# Reading the interface between a minibinder and a glutathione S-transferase domain protein

The starting design is a 67-residue minibinder that lays its first and third helices against a glutathione S-transferase domain protein from Alphaproteobacteria.

Starting design: MSILYALFKIVRIAFKNGLPEKAFEIVYEFAKESKDEKERRILKEAFELLGKKAGISPEYIKEFLKR

Target: MTPAYKILTVSEWAVAEAAGLYEGSDVDRADGFIHLSTDAQLHETARKHYAGRDDLMILTLDADHPPLKALIRWEPSRGGALFPHIYGDLRTEWVMAARPASVDADGRLRIDP

Structure prediction before any mutation:
């Protein structure tokens, strides 16, 4: 198992859960893939992009799950580190956990149990 | 997580029955009645997302949100 994470809004997750499918944020769709983070990348992603948001969800995925793994490419981003990207839609049945979260004004990520 | 959780379960049932416009209406009516500012913000965002999935024009959705 290789954990990977998606940060999205509570509203995005609610709609995705209702539909059974998450098509990505506006940024994801513009880039052509759904952005994920590793354990090591999650806090910096939250700090850089979600500071001040109190309405987030953190999804936990297994990047080794065969139908998901078939869609994942590990690609370099700023700083040269490899980030997991989903080329396709994220089926909600692949989500292992969905935890409410917030990022304060200082960029600190808090994840509810 | 209160009433929002229950609401989105009802919306899921509407989607499963092929009624995405009904899901849209349900979220809109709750957004109008909510007095919690965070809840209203979450519901308005969900309203926009559901409207797009139902094929409702962005201009129409924008007019609704001005009410």
């Amino acid at each position: 198992m290789t954990p990977a994470y998606k940060i999205l809004t509570v509203s995005e997750w609610a709609v995705a859960e209702a539909a059974g499918l998450y098509e990505g944020s506006d940024v994801d769709r513009a880039d052509g893939f759904i952005h994920l983070s590793t354990d090591a990348q999650l806090h910096e992603t939250a700090r850089k992009h979600y500071a001040g948001r109190d309405d987030l969800m953190i999804l936990t995925l297994d990047a080794d799950h065969p139908p998901l793994k078939a869609l994942i490419r590990w690609e370099p981003s700023r700083g040269g580190a490899l980030f997991p990207h989903i080329y396709g839609d994220l089926r909600t049945e692949w989500v292992m956990a969905a935890r409410p979260a917030s990022v304060d004004a200082d960029g600190r990520l808090r994840i509810d149990p | 997580m209160s009433i929002l959780y229950a609401l989105f379960k009802i919306v899921r049932i509407a989607f499963k029955n092929g009624l995405p416009e009904k899901a849209f209406e349900i979220v809109y009516e709750f957004a109008k009645e909510s007095k919690d500012e965070k809840e209203r913000r979450i519901l308005k965002e969900a309203f926009e997302l559901l409207g797009k999935k139902a094929g409702i024009s962005p201009e129409y959705i924008k007019e609704f949100l001005k009410r």

Binder helix 1 rests Phe8, Arg12 and Phe15 on the target helix bearing Ala14 and Ala18. Helix 3 runs from target Asp54, past target Ser11 and Val15, to target Glu23. Residues not marked as the target's belong to the binder.

All structures and binding effects here are computed predictions, not laboratory measurements. Each variant is made from, and compared with, the best design so far, called the template.

## Helix 3 and its charged ends

What does R41H+K53N mean for binding? Predicted binding is greatly reduced. In the template, Arg41 forms a salt bridge with target Asp54, while Lys53 lies on target Val15 and pairs with target Glu23. The variant cannot be placed reliably. Shorter, largely neutral side chains probably give up those charge pairs, though the blame cannot be divided between the swaps.

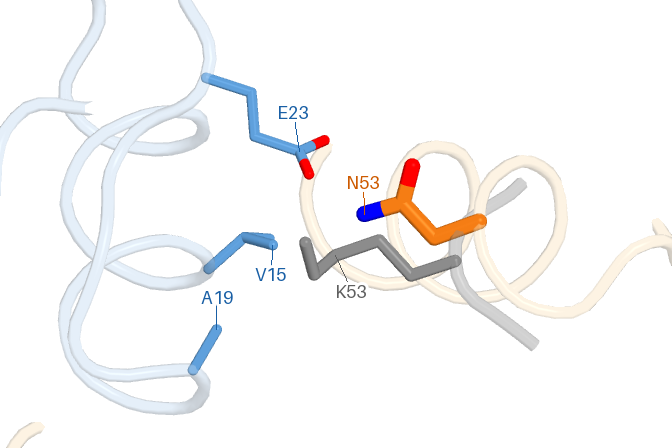
K53N beside target Val15, Ala19 and Glu23, with the old side chain gray, the new one orange and target residues blue. Here and below, any dashes link polar atoms that lie close in one sampled model; the text counts only contacts that most of the models share.

Is it true that K38L makes a weaker binder? Yes, it is predicted to be weaker. Lys38 leans on target Asp54 and donates a hydrogen bond to its backbone. A leucine side chain cannot make that bond, a plausible cause, although this variant's placement is uncertain.

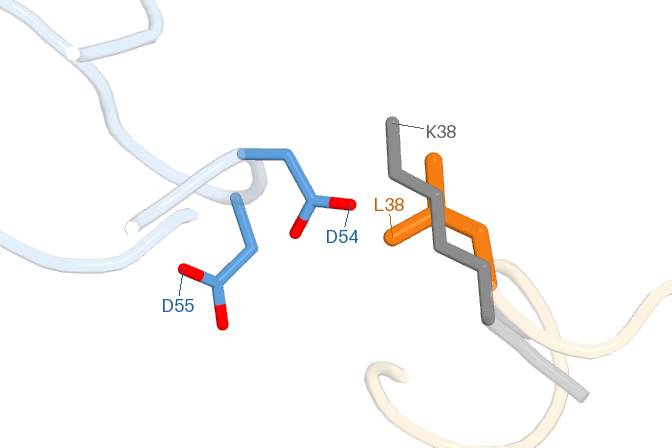
K38L beside target Asp54 and Asp55.

Is K38L+L50F likely to make the binder stickier? No, binding is likely about unchanged, and the template stays. Leu38 touches target Asp54 without the hydrogen bond. Where Leu50 meets only target Val15, Phe50 also covers target Ala14 and Ala18, and Tyr5 and Arg12 gain contacts too. Since K38L alone is harmful, the broad ring appears to compensate.

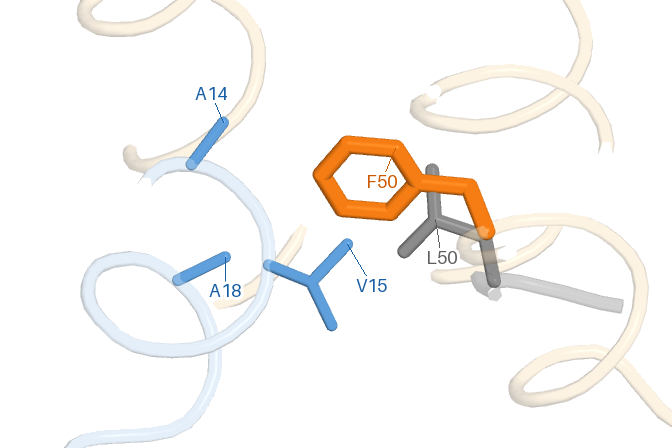
L50F beside target Ala14, Val15 and Ala18.

How does A46S compare with the template? It probably underperforms. Ala46 just grazes target Ser11 and Val15, and the serine variant has no dependable bound structure. One possibility is that this spot has little room for an added hydroxyl.

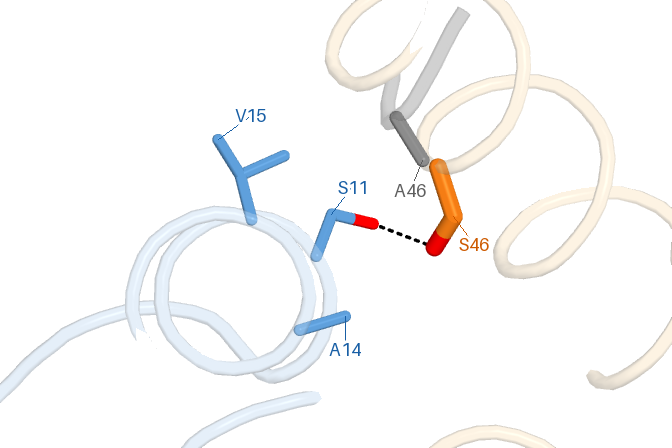
A46S beside target Ser11, Ala14 and Val15.

## Around the target helix

What happens if we go with Y5F+L50F? Predicted binding improves, and this becomes the template. Tyr5 has no consistent partner, whereas Phe5, lacking the hydroxyl, settles on the nonpolar target residues Met57 and Pro100. Phe50 again spreads from target Val15 onto the neighbouring alanines. Arg12 also gains a salt bridge to target Glu17, and the Ala46 backbone a hydrogen bond to target Ser11. Better hydrophobic coverage is a reasonable explanation, but neither swap is tested alone.

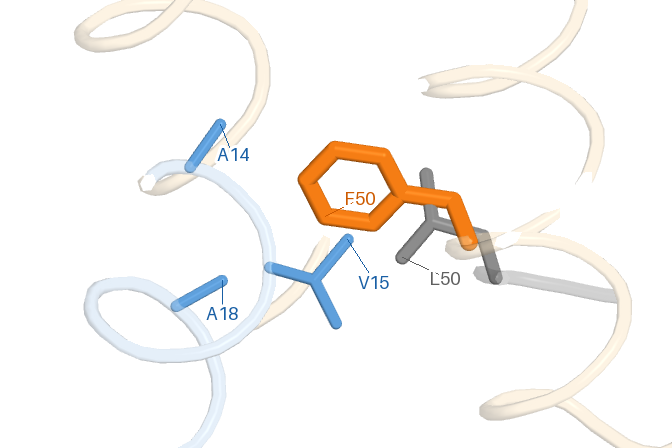
L50F with target Ala14, Val15 and Ala18.

If the binder carried K53R, would it bind more strongly? No, it is expected to weaken. Arginine keeps lysine's contacts with target Val15 and Glu23, but brings its positive charge near target Arg29. Glu45 also loses its hold on target Thr9 and Ser11. Repulsion and these lost contacts may both matter, even in so conservative a swap.

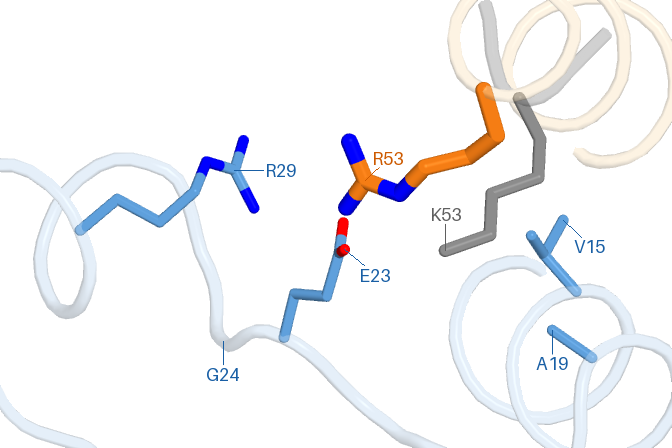
K53R among target Val15, Glu23 and Arg29.

What is the consequence of F8L+R41N? Computed binding drops sharply. In the template, Phe8 covers target Ala14 and Arg41 pairs with target Asp54; the variant finds no convincing fit. Leucine offers less surface and asparagine no charge. Both variants lacking Arg41 fare badly, which suggests its salt bridge matters, but each carries a second swap.

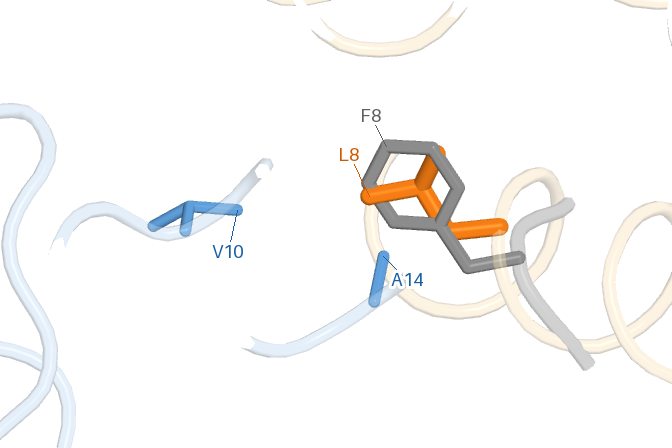
F8L beside target Val10 and Ala14.

True or false: does K16R weaken the binder? False, it is predicted to bind more strongly, and Arg16 joins the template. Lys16 simply rests against target Ala18, whereas arginine hydrogen-bonds to the backbone of target Glu17 and Ala18. Carbonyls near the end of a helix are often free to accept such bonds, which may explain the gain.

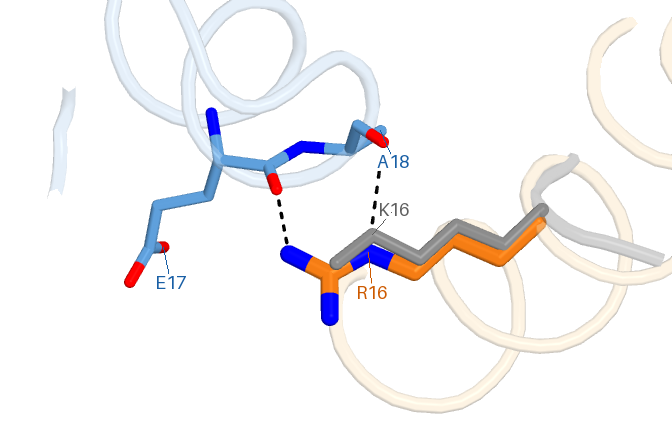
K16R beside target Glu17 and Ala18.

Should we expect K53M to be stickier? No, it is likely less sticky. Methionine preserves the contact with target Val15 but loses the salt bridge to target Glu23. Read alongside K53R, this suggests that the position needs a positive charge, placed where lysine puts it.

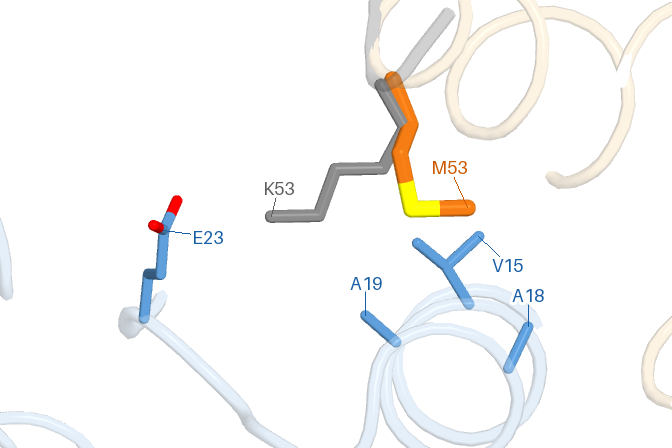
K53M beside target Val15, Ala18, Ala19 and Glu23.

How does A46V measure up against the template? It probably falls far short. Valine presses on target Ser11, and the backbone hydrogen bond that Ala46 makes there disappears. Glu45 gains a hydrogen bond to that serine but stops packing against it and lets go of target Thr9. With serine also unfavorable at position 46, the site seems too tight for more than alanine.

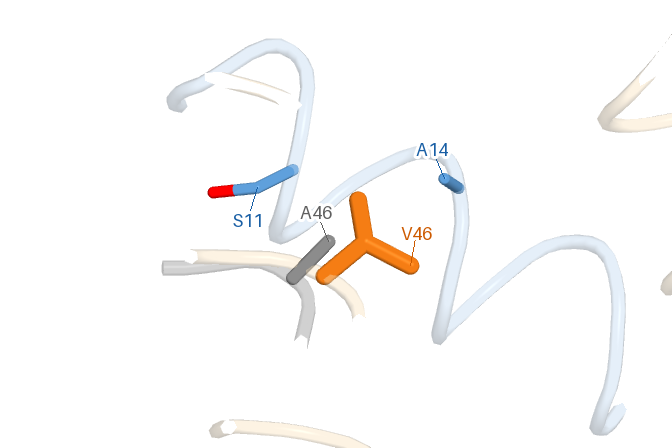
A46V beside target Ser11 and Ala14.

What happens to binding with L49Y? It is predicted to get much weaker. Leu49 nestles among target Ser11, Glu12 and Val15. No trustworthy arrangement emerges for tyrosine, whose long, rigid ring may not fit the space that leucine fills.

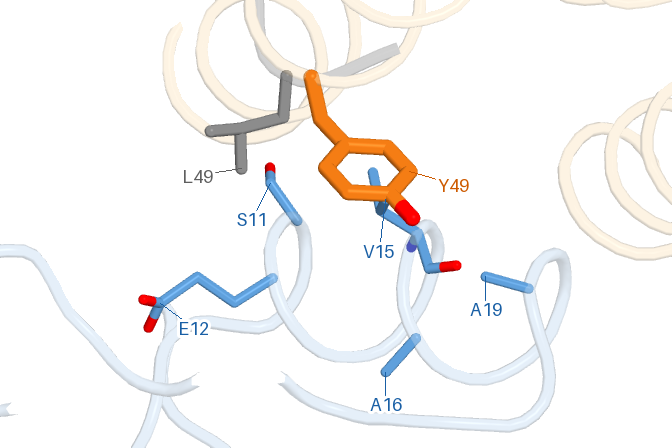
L49Y, with the variant laid onto the earlier design's pose, near target Ser11, Glu12 and Val15.

## Helix 2 and the residues around target Ala18

Would binding get stronger if the binder carried V27I? Yes, it is computed to strengthen, and the swap is carried forward. Position 27 lies in helix 2, where neither side chain keeps contact with the target, so the contacts do not explain the result. The extra carbon might improve the binder's own packing.

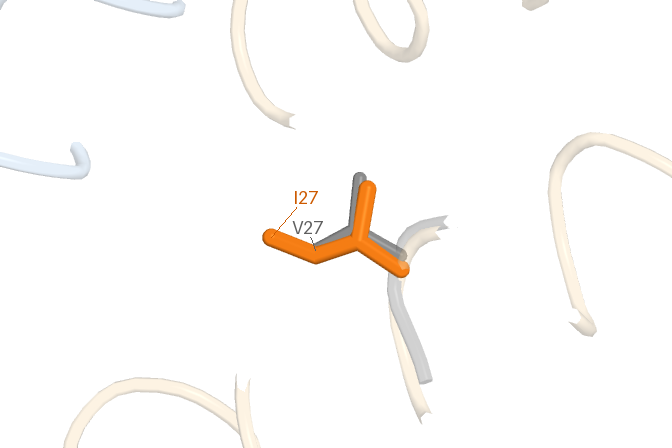
V27I, with no target residue close enough to be drawn.

What does R12A do to binding? Predicted binding is essentially unaltered, and the template keeps arginine. Alanine still touches target Ala18 but gives up both packing and the salt bridge with target Glu17. That pair apparently adds little, as is common where water competes for the charges.

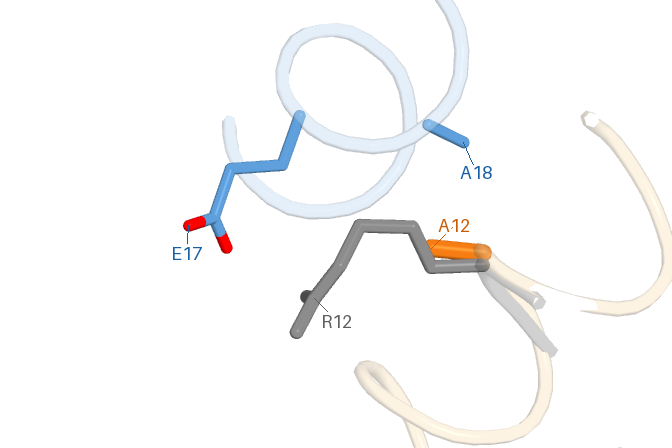
R12A beside target Glu17 and Ala18.

Is it true that R16Q weakens the binder? No, its modelled binding barely shifts, and Arg16 stays. Glutamine loses the hydrogen bond to the backbone of target Glu17 but retains that to target Ala18. Reaching the backbone with a donor seems to matter more here than carrying a charge.

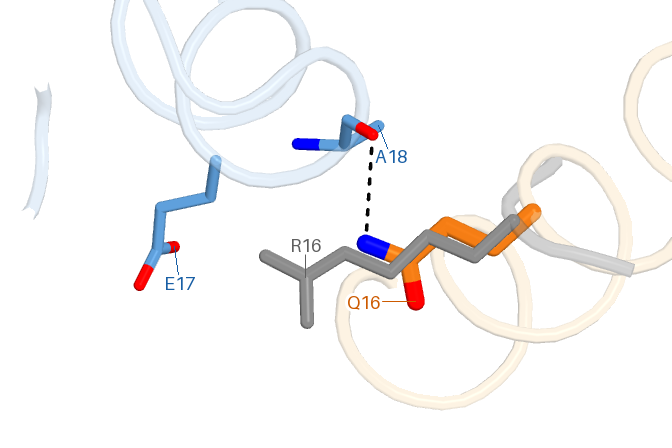
R16Q beside target Glu17 and Ala18.

Is F50K likely to make the binder stickier? No, it is likely far less sticky. Phe50 covers target Ala14, Val15 and Ala18, and the lysine variant has no well-defined position on the target. These nonpolar side chains offer a charge no partner, so they presumably suit leucine or phenylalanine much better.

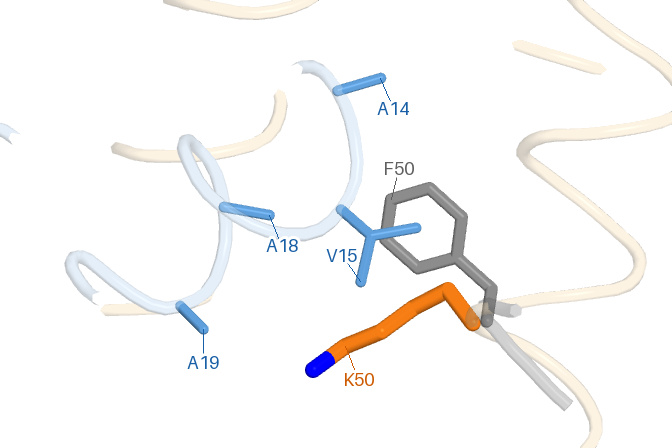
F50K beside target Ala14, Val15, Ala18 and Ala19.

How does R16L fare against the template? It probably does worse. Arginine's hydrogen bonds to the target backbone give way to a glancing touch on target Ala18. Leucine has no side-chain donor, so this supports the reading drawn from glutamine.

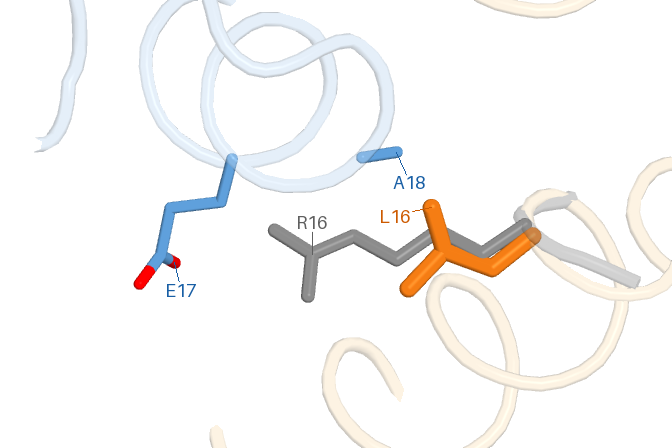
R16L beside target Glu17 and Ala18.

## The middle of helix 3

What happens if we choose I42M? Predicted binding gets much weaker. Like isoleucine, methionine lies against target Val10 and Asp55 and keeps the backbone hydrogen bond to target Ser11, while Phe8 even gains a contact with target Val10. The contacts do not account for the loss. Perhaps a flexible chain fills the site less well than a compact, branched one.

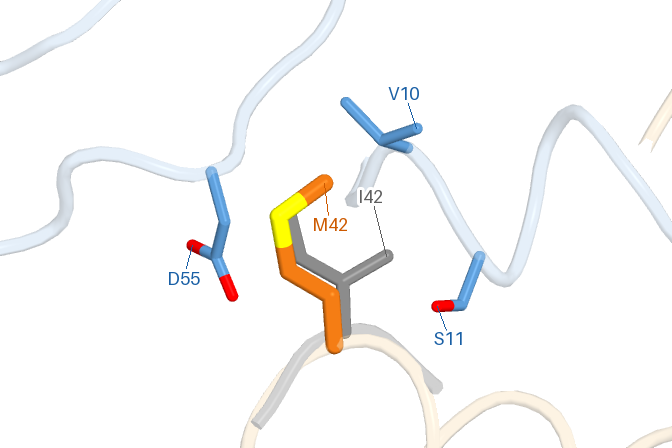
I42M beside target Val10, Ser11 and Asp55.

If the binder carried I42F, would it hold more tightly? No, it is expected to weaken greatly. Isoleucine's seat against target Val10, Ser11 and Asp55 gives way to an uncertain placement. Since methionine and phenylalanine are both hydrophobic, shape is probably what this site selects for.

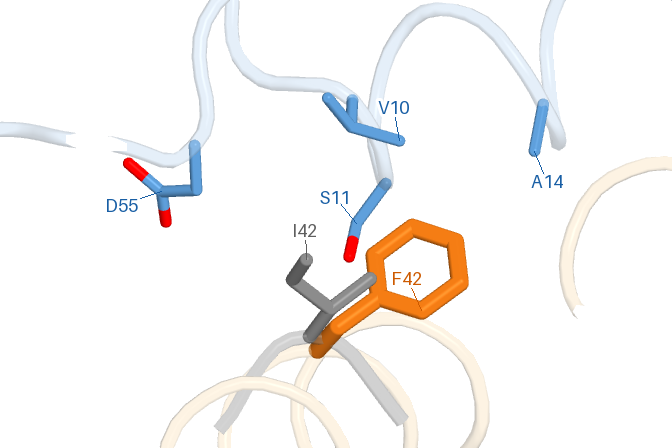
I42F beside target Val10, Ser11, Ala14 and Asp55.

What is the binding consequence of F47I? Predicted binding is enhanced, and the variant becomes the template. Neither residue at position 47 steadily touches the target, and Arg16 loses its hydrogen bond to target Ala18 while keeping that to target Glu17. The interface offers no explanation, though a change in how the binder's helices pack is possible.

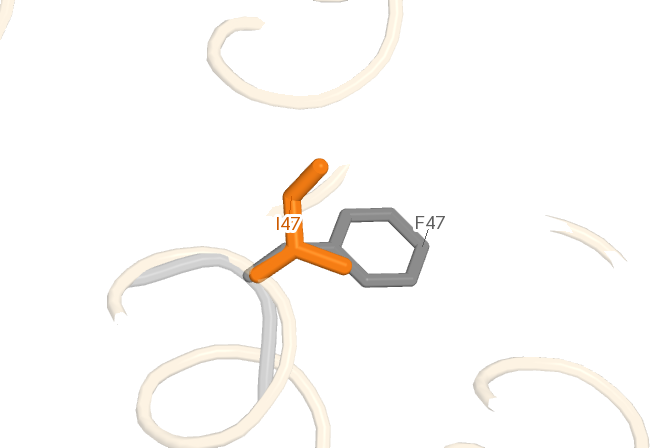
F47I, with no target residue near enough to be drawn.

## The interface as a whole

The best design carries Y5F+K16R+V27I+F47I+L50F. It is predicted to bind far better than the start, with a confidently modelled interface.

Final design: MSILFALFKIVRIAFRNGLPEKAFEIIYEFAKESKDEKERRILKEAIELFGKKAGISPEYIKEFLKR

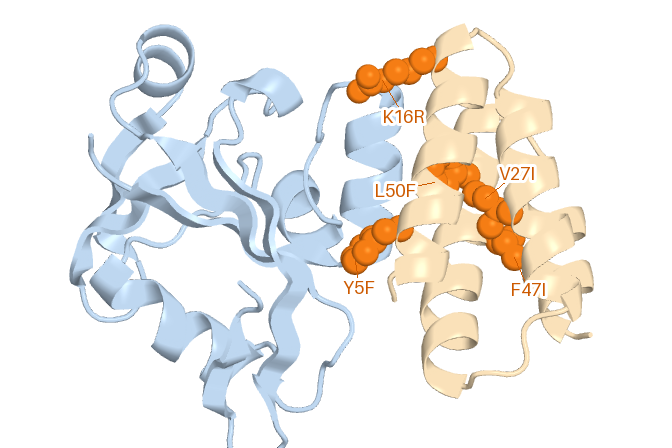
The whole final complex, with the target pale blue, the binder pale orange and side chains that differ from the start as orange spheres.

The predictions favor a closely fitted hydrophobic center: branched Ile42 against target Val10, small Ala46 and aliphatic Leu49 around target Ser11, and Phe50 across target Ala14, Val15 and Ala18. Phe8 and Phe15 flank that patch, and Phe5 reaches target Met57 and Pro100, although their separate contributions are untested.

At the edges, they favor Lys38 and probably Arg41 at target Asp54, Lys53 at target Glu23, and a donor such as arginine or glutamine at position 16. Position 12 tolerates alanine, and away from the interface isoleucine is preferred at 27 and 47. The predictions argue against enlarging 46 or 49, putting methionine or phenylalanine at 42, placing lysine at 50 or arginine at 53, and trading the donors at 16, 38 and 53 for nonpolar side chains.